# Designing an antibody Fv against molybdopterin synthase sulfur carrier subunit

Target, from unclassified Chloroflexota (possibly one domain; residues unprefixed): MNIEIAIPPFLQPLTGNVKQLSVSGGTVSACLDDLVKRYPGLKERLFGRDGQLPKGINVFINGKNVYPDGLSGPVHVGDKIHISYVVLGG

Starting Fv (heavy chain H:, light chain L:, each numbered sequentially): VH: EVQLLESGGGLVQPGGSLRLSCAASGFTFSDADMSWVRQAPGKGLEWVSAISSNGRSTYYADSVKGRFTISRDNSKNTLYLQMNSLRAEDTAVYYCVKDTGEFEETTLESRGSWGRGTTVTVSS VL: QSVLTQPPSVSEAPGQRVTIACSGSSSNIGIMPVSWYQQLPGKAPTLLIYYNDKRASGVSDRFSGSKSGTSASLAISGLQSEDEADYYCAAFDFDLELSVFGGGTKVTVL

All structures and binding effects here are computed predictions, not measurements.

## Round 1

What does H:S57D do to target engagement? It probably weakens it. The CDR-H2 serine only grazes Y67 and P68, and with aspartate no reliable pose emerges. Repulsion from nearby D69 is one possible cause.

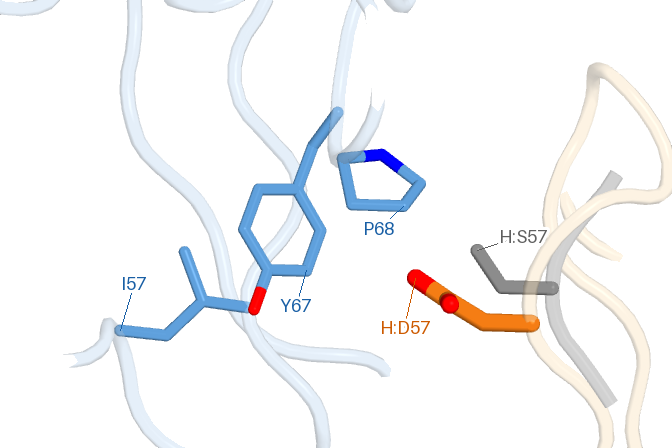
H:S57D near I57, Y67 and P68, with the old side chain gray, the new orange and target residues blue. Throughout, dashed lines are the polar contacts of just the one model drawn; only those that persist from model to model count as bonds in the text.

## Round 2

True or false: L:F94I weakens binding? False; predicted binding barely shifts, and the template stays. The CDR-L3 phenylalanine lies against L46, F47, G48, P54 and Y85, while isoleucine makes no lasting contact. The ring's packing therefore seems dispensable.

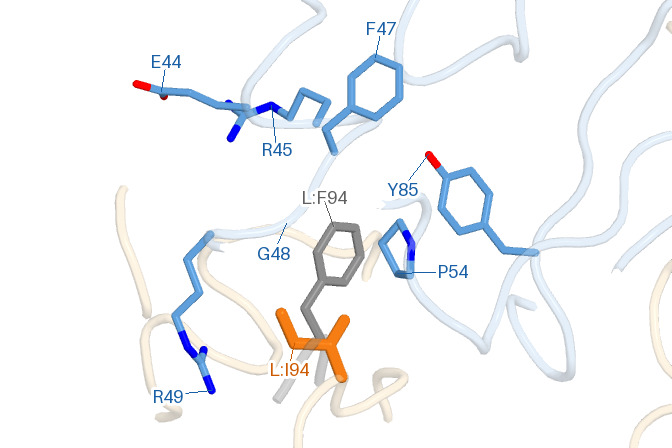
L:F94I near F47, P54 and Y85.

## Round 3

Does H:K98R/H:T100S make the binder stick better? No, predicted binding is far worse. In CDR-H3, the lysine brushes G89 and the threonine hydrogen-bonds to the backbone of G90, the target's last residue. The variant has no dependable pose, and neither edit can be singled out.

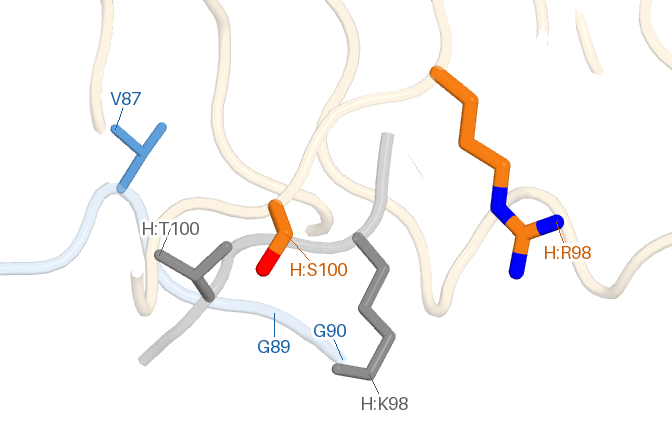
H:K98R/H:T100S near V87, G89 and G90.

## Round 4

How does H:S53D/H:T100L affect engagement? It probably strengthens it, and this becomes the template. H:D53 keeps the serine's hydrogen bond to N65. H:L100 trades the threonine's bond to G90 for a backbone bond with G89 and packs along L88 to G90. A nonpolar side chain may suit this tail, though the edits are not tested separately.

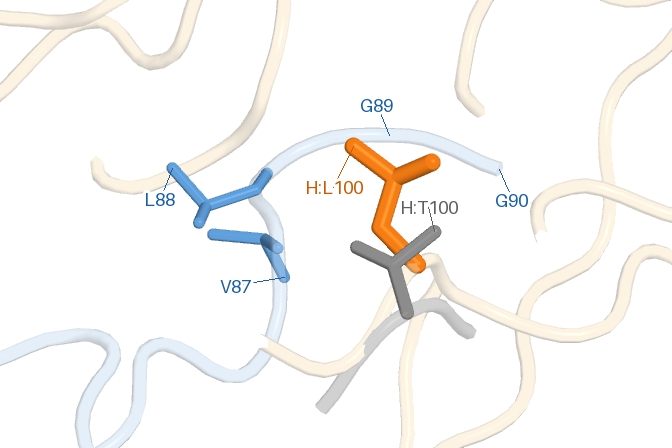
H:T100L beside V87 through G90.

## Round 5

True or false: H:D31N/H:D99M weakens binding? False; predicted binding strengthens, and both edits carry forward. Neither CDR-H1 residue at H:31 makes steady contact. H:M99 loses the aspartate's bond to the G89 backbone but packs against V87 and G89, while H:W114 gains a bond to G90. Avoiding a charge beside the greasy tail may help, but the credit belongs to the pair.

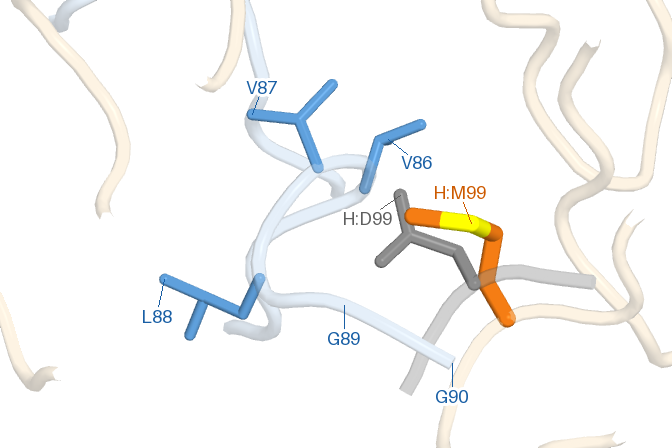
H:D99M beside V86 through G90.

## Round 6

Does H:R56K/H:L100S improve the hold? No, predicted binding stays about level, so the template stands. Lysine, like arginine, merely skims Y67, P68 and D69. Serine loses the backbone bond with G89, while new hydrogen bonds to Y67 and R45 elsewhere may compensate. Leucine at H:100 does not appear essential.

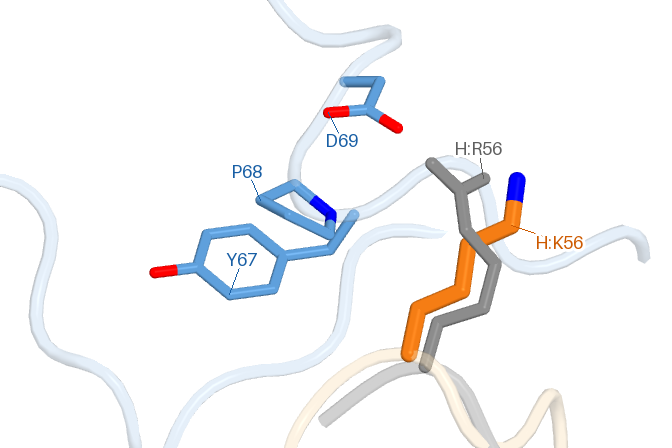
H:R56K near Y67, P68 and D69.

## Round 7

What follows from H:M99D/H:F103I? Probably weaker engagement. The restored aspartate hydrogen-bonds to the backbone of V87, L88 and G89, while isoleucine loses the CDR-H3 phenylalanine's packing on P8 and P9. The extra bonds may not repay burying a charge, or the missing ring may be the cost.

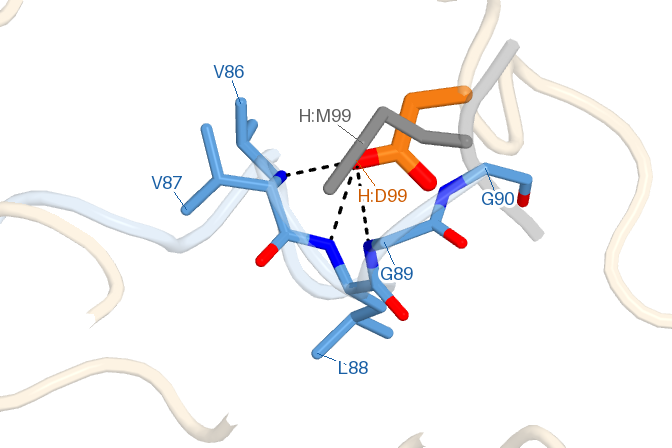
H:M99D beside V86 through G90.

## Round 8

True or false: L:F94R weakens binding? False; it is predicted to bind more strongly and becomes the template. By now the phenylalanine only grazes E44 and R45. Arginine hydrogen-bonds to both backbones and packs on P54, plausibly because its long side chain brings donors to free carbonyls. The pose also shifts, placing H:W47 and H:V97 against L88 and breaking the bond from H:D53 to N65.

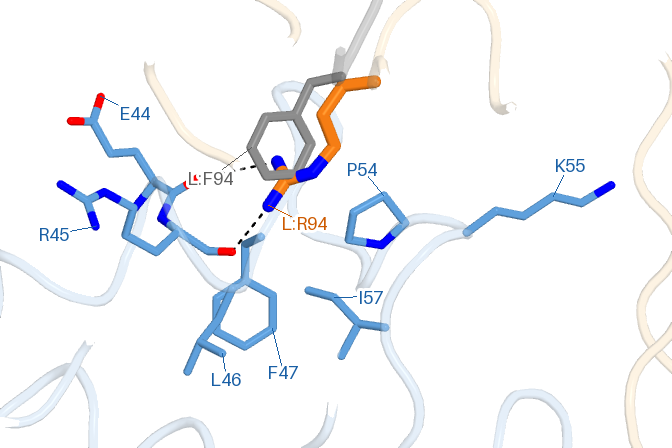
L:F94R near E44, R45 and P54.

## Round 9

Does L:Y51K make the binder stick better? No, predicted binding is far worse. This CDR-L2 tyrosine packs against P9, F10, Y85 and V87 and hydrogen-bonds to the Y85 backbone. Lysine holds none of these, and H:L100 loses V87. A flexible, charged chain seems a poor substitute for a ring on this hydrophobic patch.

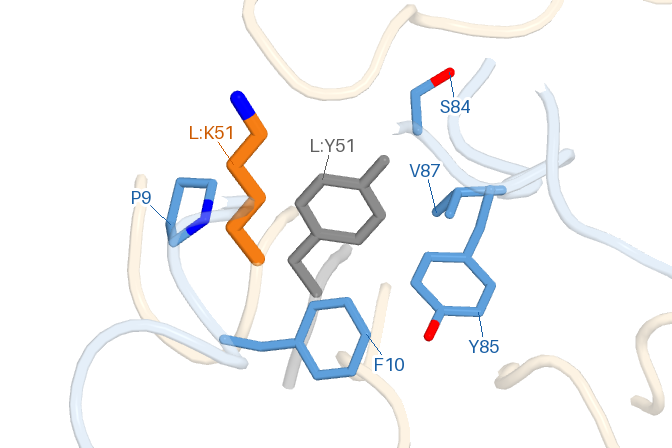
L:Y51K near P9, F10, Y85 and V87.

## Round 10

What does L:M32L do to engagement? It probably weakens it. Both side chains pack on Y85 from CDR-L1, so local contacts do not explain the decline. Elsewhere, H:V97, H:L100 and H:W114 lose contacts with the tail, hinting that branched leucine seats the target differently.

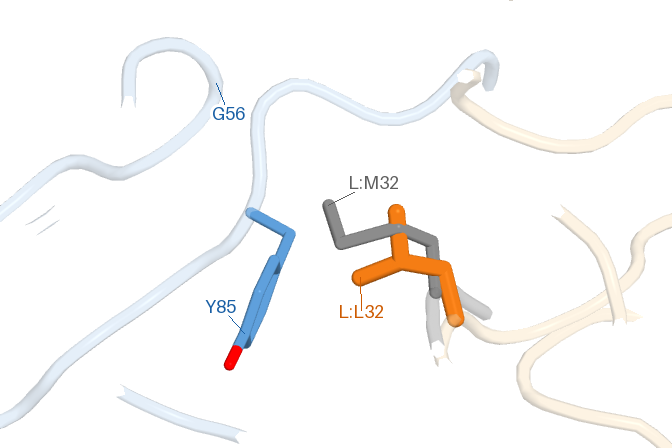
L:M32L beside G56 and Y85.

## Round 11

True or false: L:F92W weakens binding? True, in the prediction. The CDR-L3 phenylalanine rests on K55, G56 and V86. Tryptophan keeps the first two but loses V86, and H:V97 leaves L88. The larger ring may not fit this space.

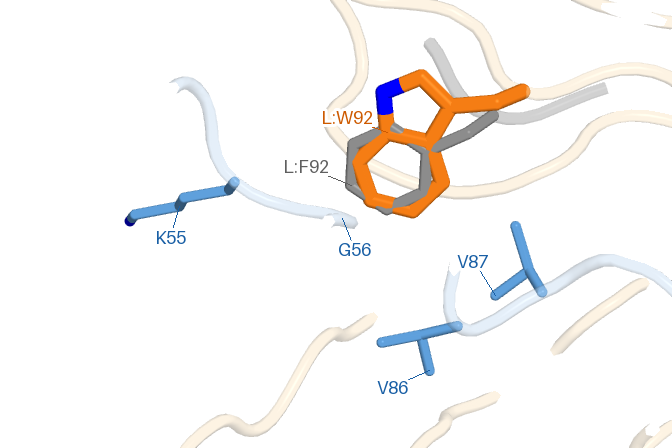
L:F92W near K55, G56 and V86.

## Round 12

Does H:Y59F/L:Y51E improve the hold? No, predicted binding worsens. H:F59 adds G56 and V86 to the tyrosine's contact with K55, but L:E51 retains only P9. The pose shifts, and H:W47 and H:V97 lose L88. Given round 9, removing L:Y51 is the likelier cause.

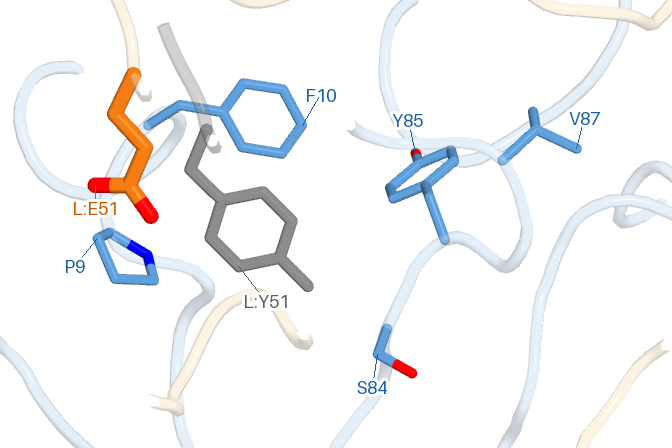
L:Y51E near P9, F10, Y85 and V87.

## Round 13

How does H:D33N/L:Y51R affect engagement? It probably weakens it. H:N33 preserves the hydrogen bond to N58 and adds packing on V86, whereas L:R51 keeps only P9. The pose again shifts at the expense of L88 contacts. Although this edit is paired, neither charge seems able to replace the tyrosine.

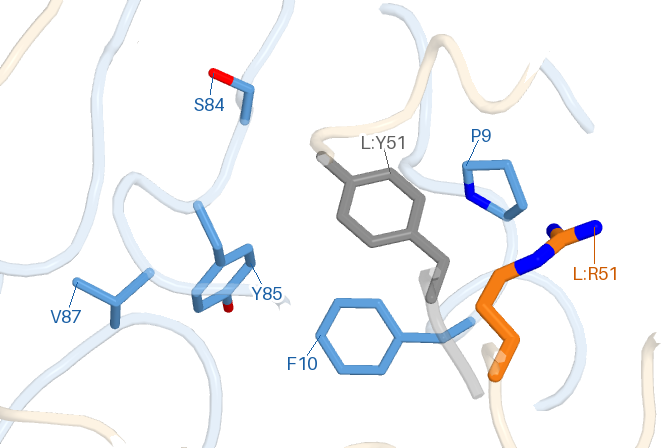
L:Y51R near P9, F10, Y85 and V87.

## Round 14

True or false: L:K54E weakens binding? False; predicted binding improves, making this the template. The CDR-L2 lysine packs on P9, which glutamate scarcely reaches. The contacts do not explain the gain, though reversing the charge could have a longer-range effect.

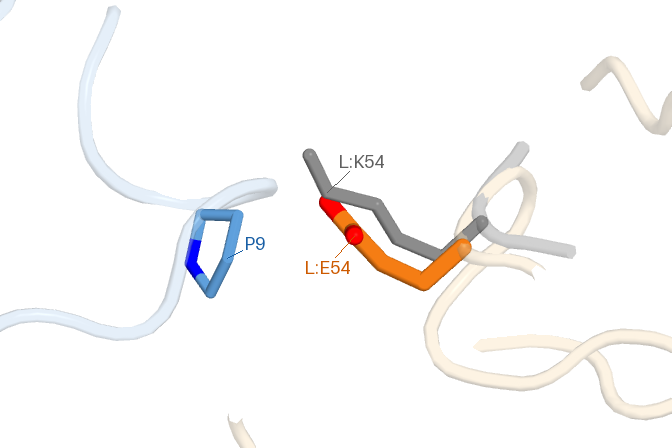
L:K54E near P9.

## Round 15

Does H:G101E/L:P33L make the binder stick better? No, predicted binding is far worse. Where the CDR-H3 glycine only brushes F60, glutamate hydrogen-bonds to N58 and S84. Leucine keeps the CDR-L1 proline's contacts with F10 and Y85. However, L:Y51 loses P9 and F10, and L:F92 loses V86. Replacing either glycine or proline could reshape a loop and displace these rings.

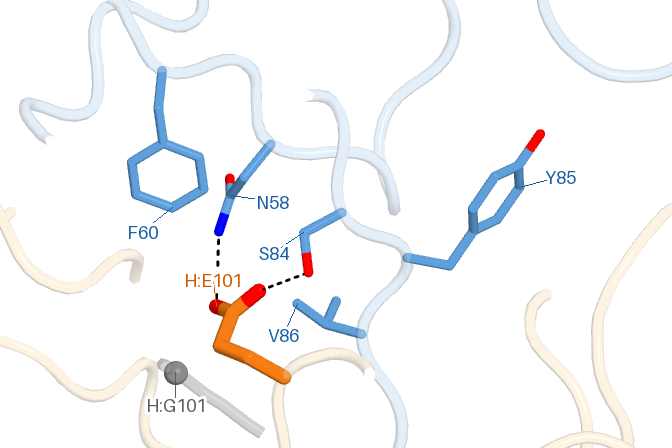
H:G101E near N58, F60 and S84, with the old binder laid onto the new pose.

## Round 16

What follows from H:F103I/L:R94I? Probably weaker engagement. H:I103 loses the ring's packing on H82. L:I94 still touches P54, but its side chain cannot hydrogen-bond to E44 and R45. That fits round 8, although either loss could contribute.

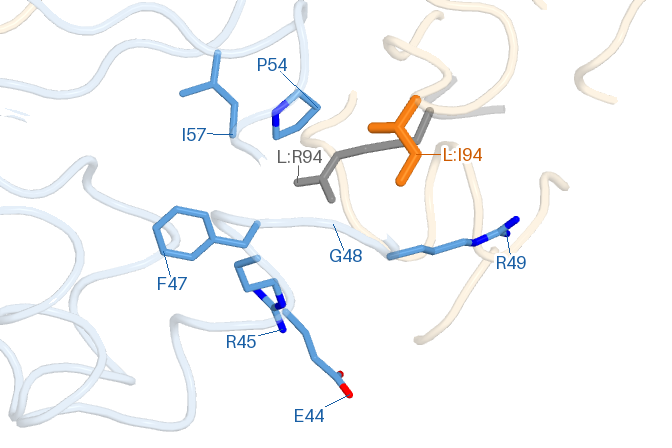
L:R94I near E44, R45 and P54.

## Round 17

True or false: H:F103L/L:F92I weakens binding? True, and the predicted loss is large. H:L103 hardly reaches H82, and L:I92 keeps G56 but loses K55 and V86. Aliphatic side chains apparently cover less of these surfaces than the rings, though their separate costs are unknown.

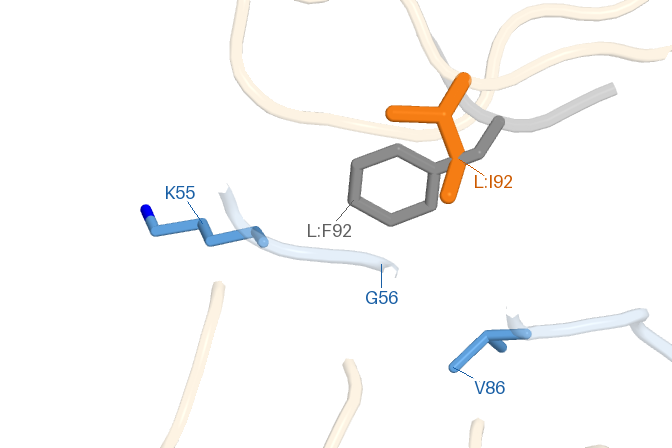
L:F92I near K55, G56 and V86.

## The final design

The best design overall comes from round 14 and carries H:D31N/H:S53D/H:D99M/H:T100L/L:K54E/L:F94R. It is predicted to bind far better than the start, with a confidently modelled interface.

Final sequence: VH: EVQLLESGGGLVQPGGSLRLSCAASGFTFSNADMSWVRQAPGKGLEWVSAISDNGRSTYYADSVKGRFTISRDNSKNTLYLQMNSLRAEDTAVYYCVKMLGEFEETTLESRGSWGRGTTVTVSS VL: QSVLTQPPSVSEAPGQRVTIACSGSSSNIGIMPVSWYQQLPGKAPTLLIYYNDERASGVSDRFSGSKSGTSASLAISGLQSEDEADYYCAAFDRDLELSVFGGGTKVTVL

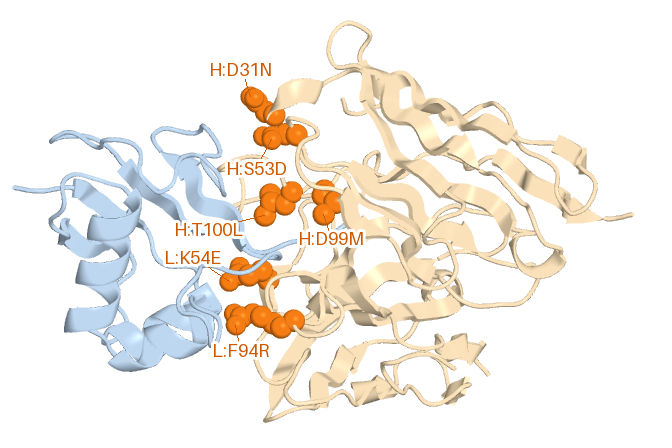
The final complex, with the target pale blue, the binder pale orange and side chains differing from the start as orange spheres.

## What this target wants

The predictions favor enclosing the tail, V86 to G90, with nonpolar packing and backbone hydrogen bonds. H:V97, H:K98, H:M99 and H:L100 do this alongside framework residues such as L:Y37 and H:W114. The support for H:M99 and H:L100 comes only from paired edits, and serine seems tolerated at H:100.

Around the tail, they favor tyrosine at L:51 against P9, F10, Y85 and V87, phenylalanine at L:92 against K55, G56 and V86, and flexible methionine at L:32. Arginine at L:94 supplies donors for the E44 and R45 backbone, while glutamate at L:54 is preferred for unclear reasons. Phenylalanine at H:103 looks worth keeping, though it is never changed alone.

The predictions disfavor charge at L:51, a different size at L:92, aspartate at H:57, and the pairs H:K98R/H:T100S and H:G101E/L:P33L. New hydrogen bonds do not appear to be worth losing the aromatic packing or the grip on the tail.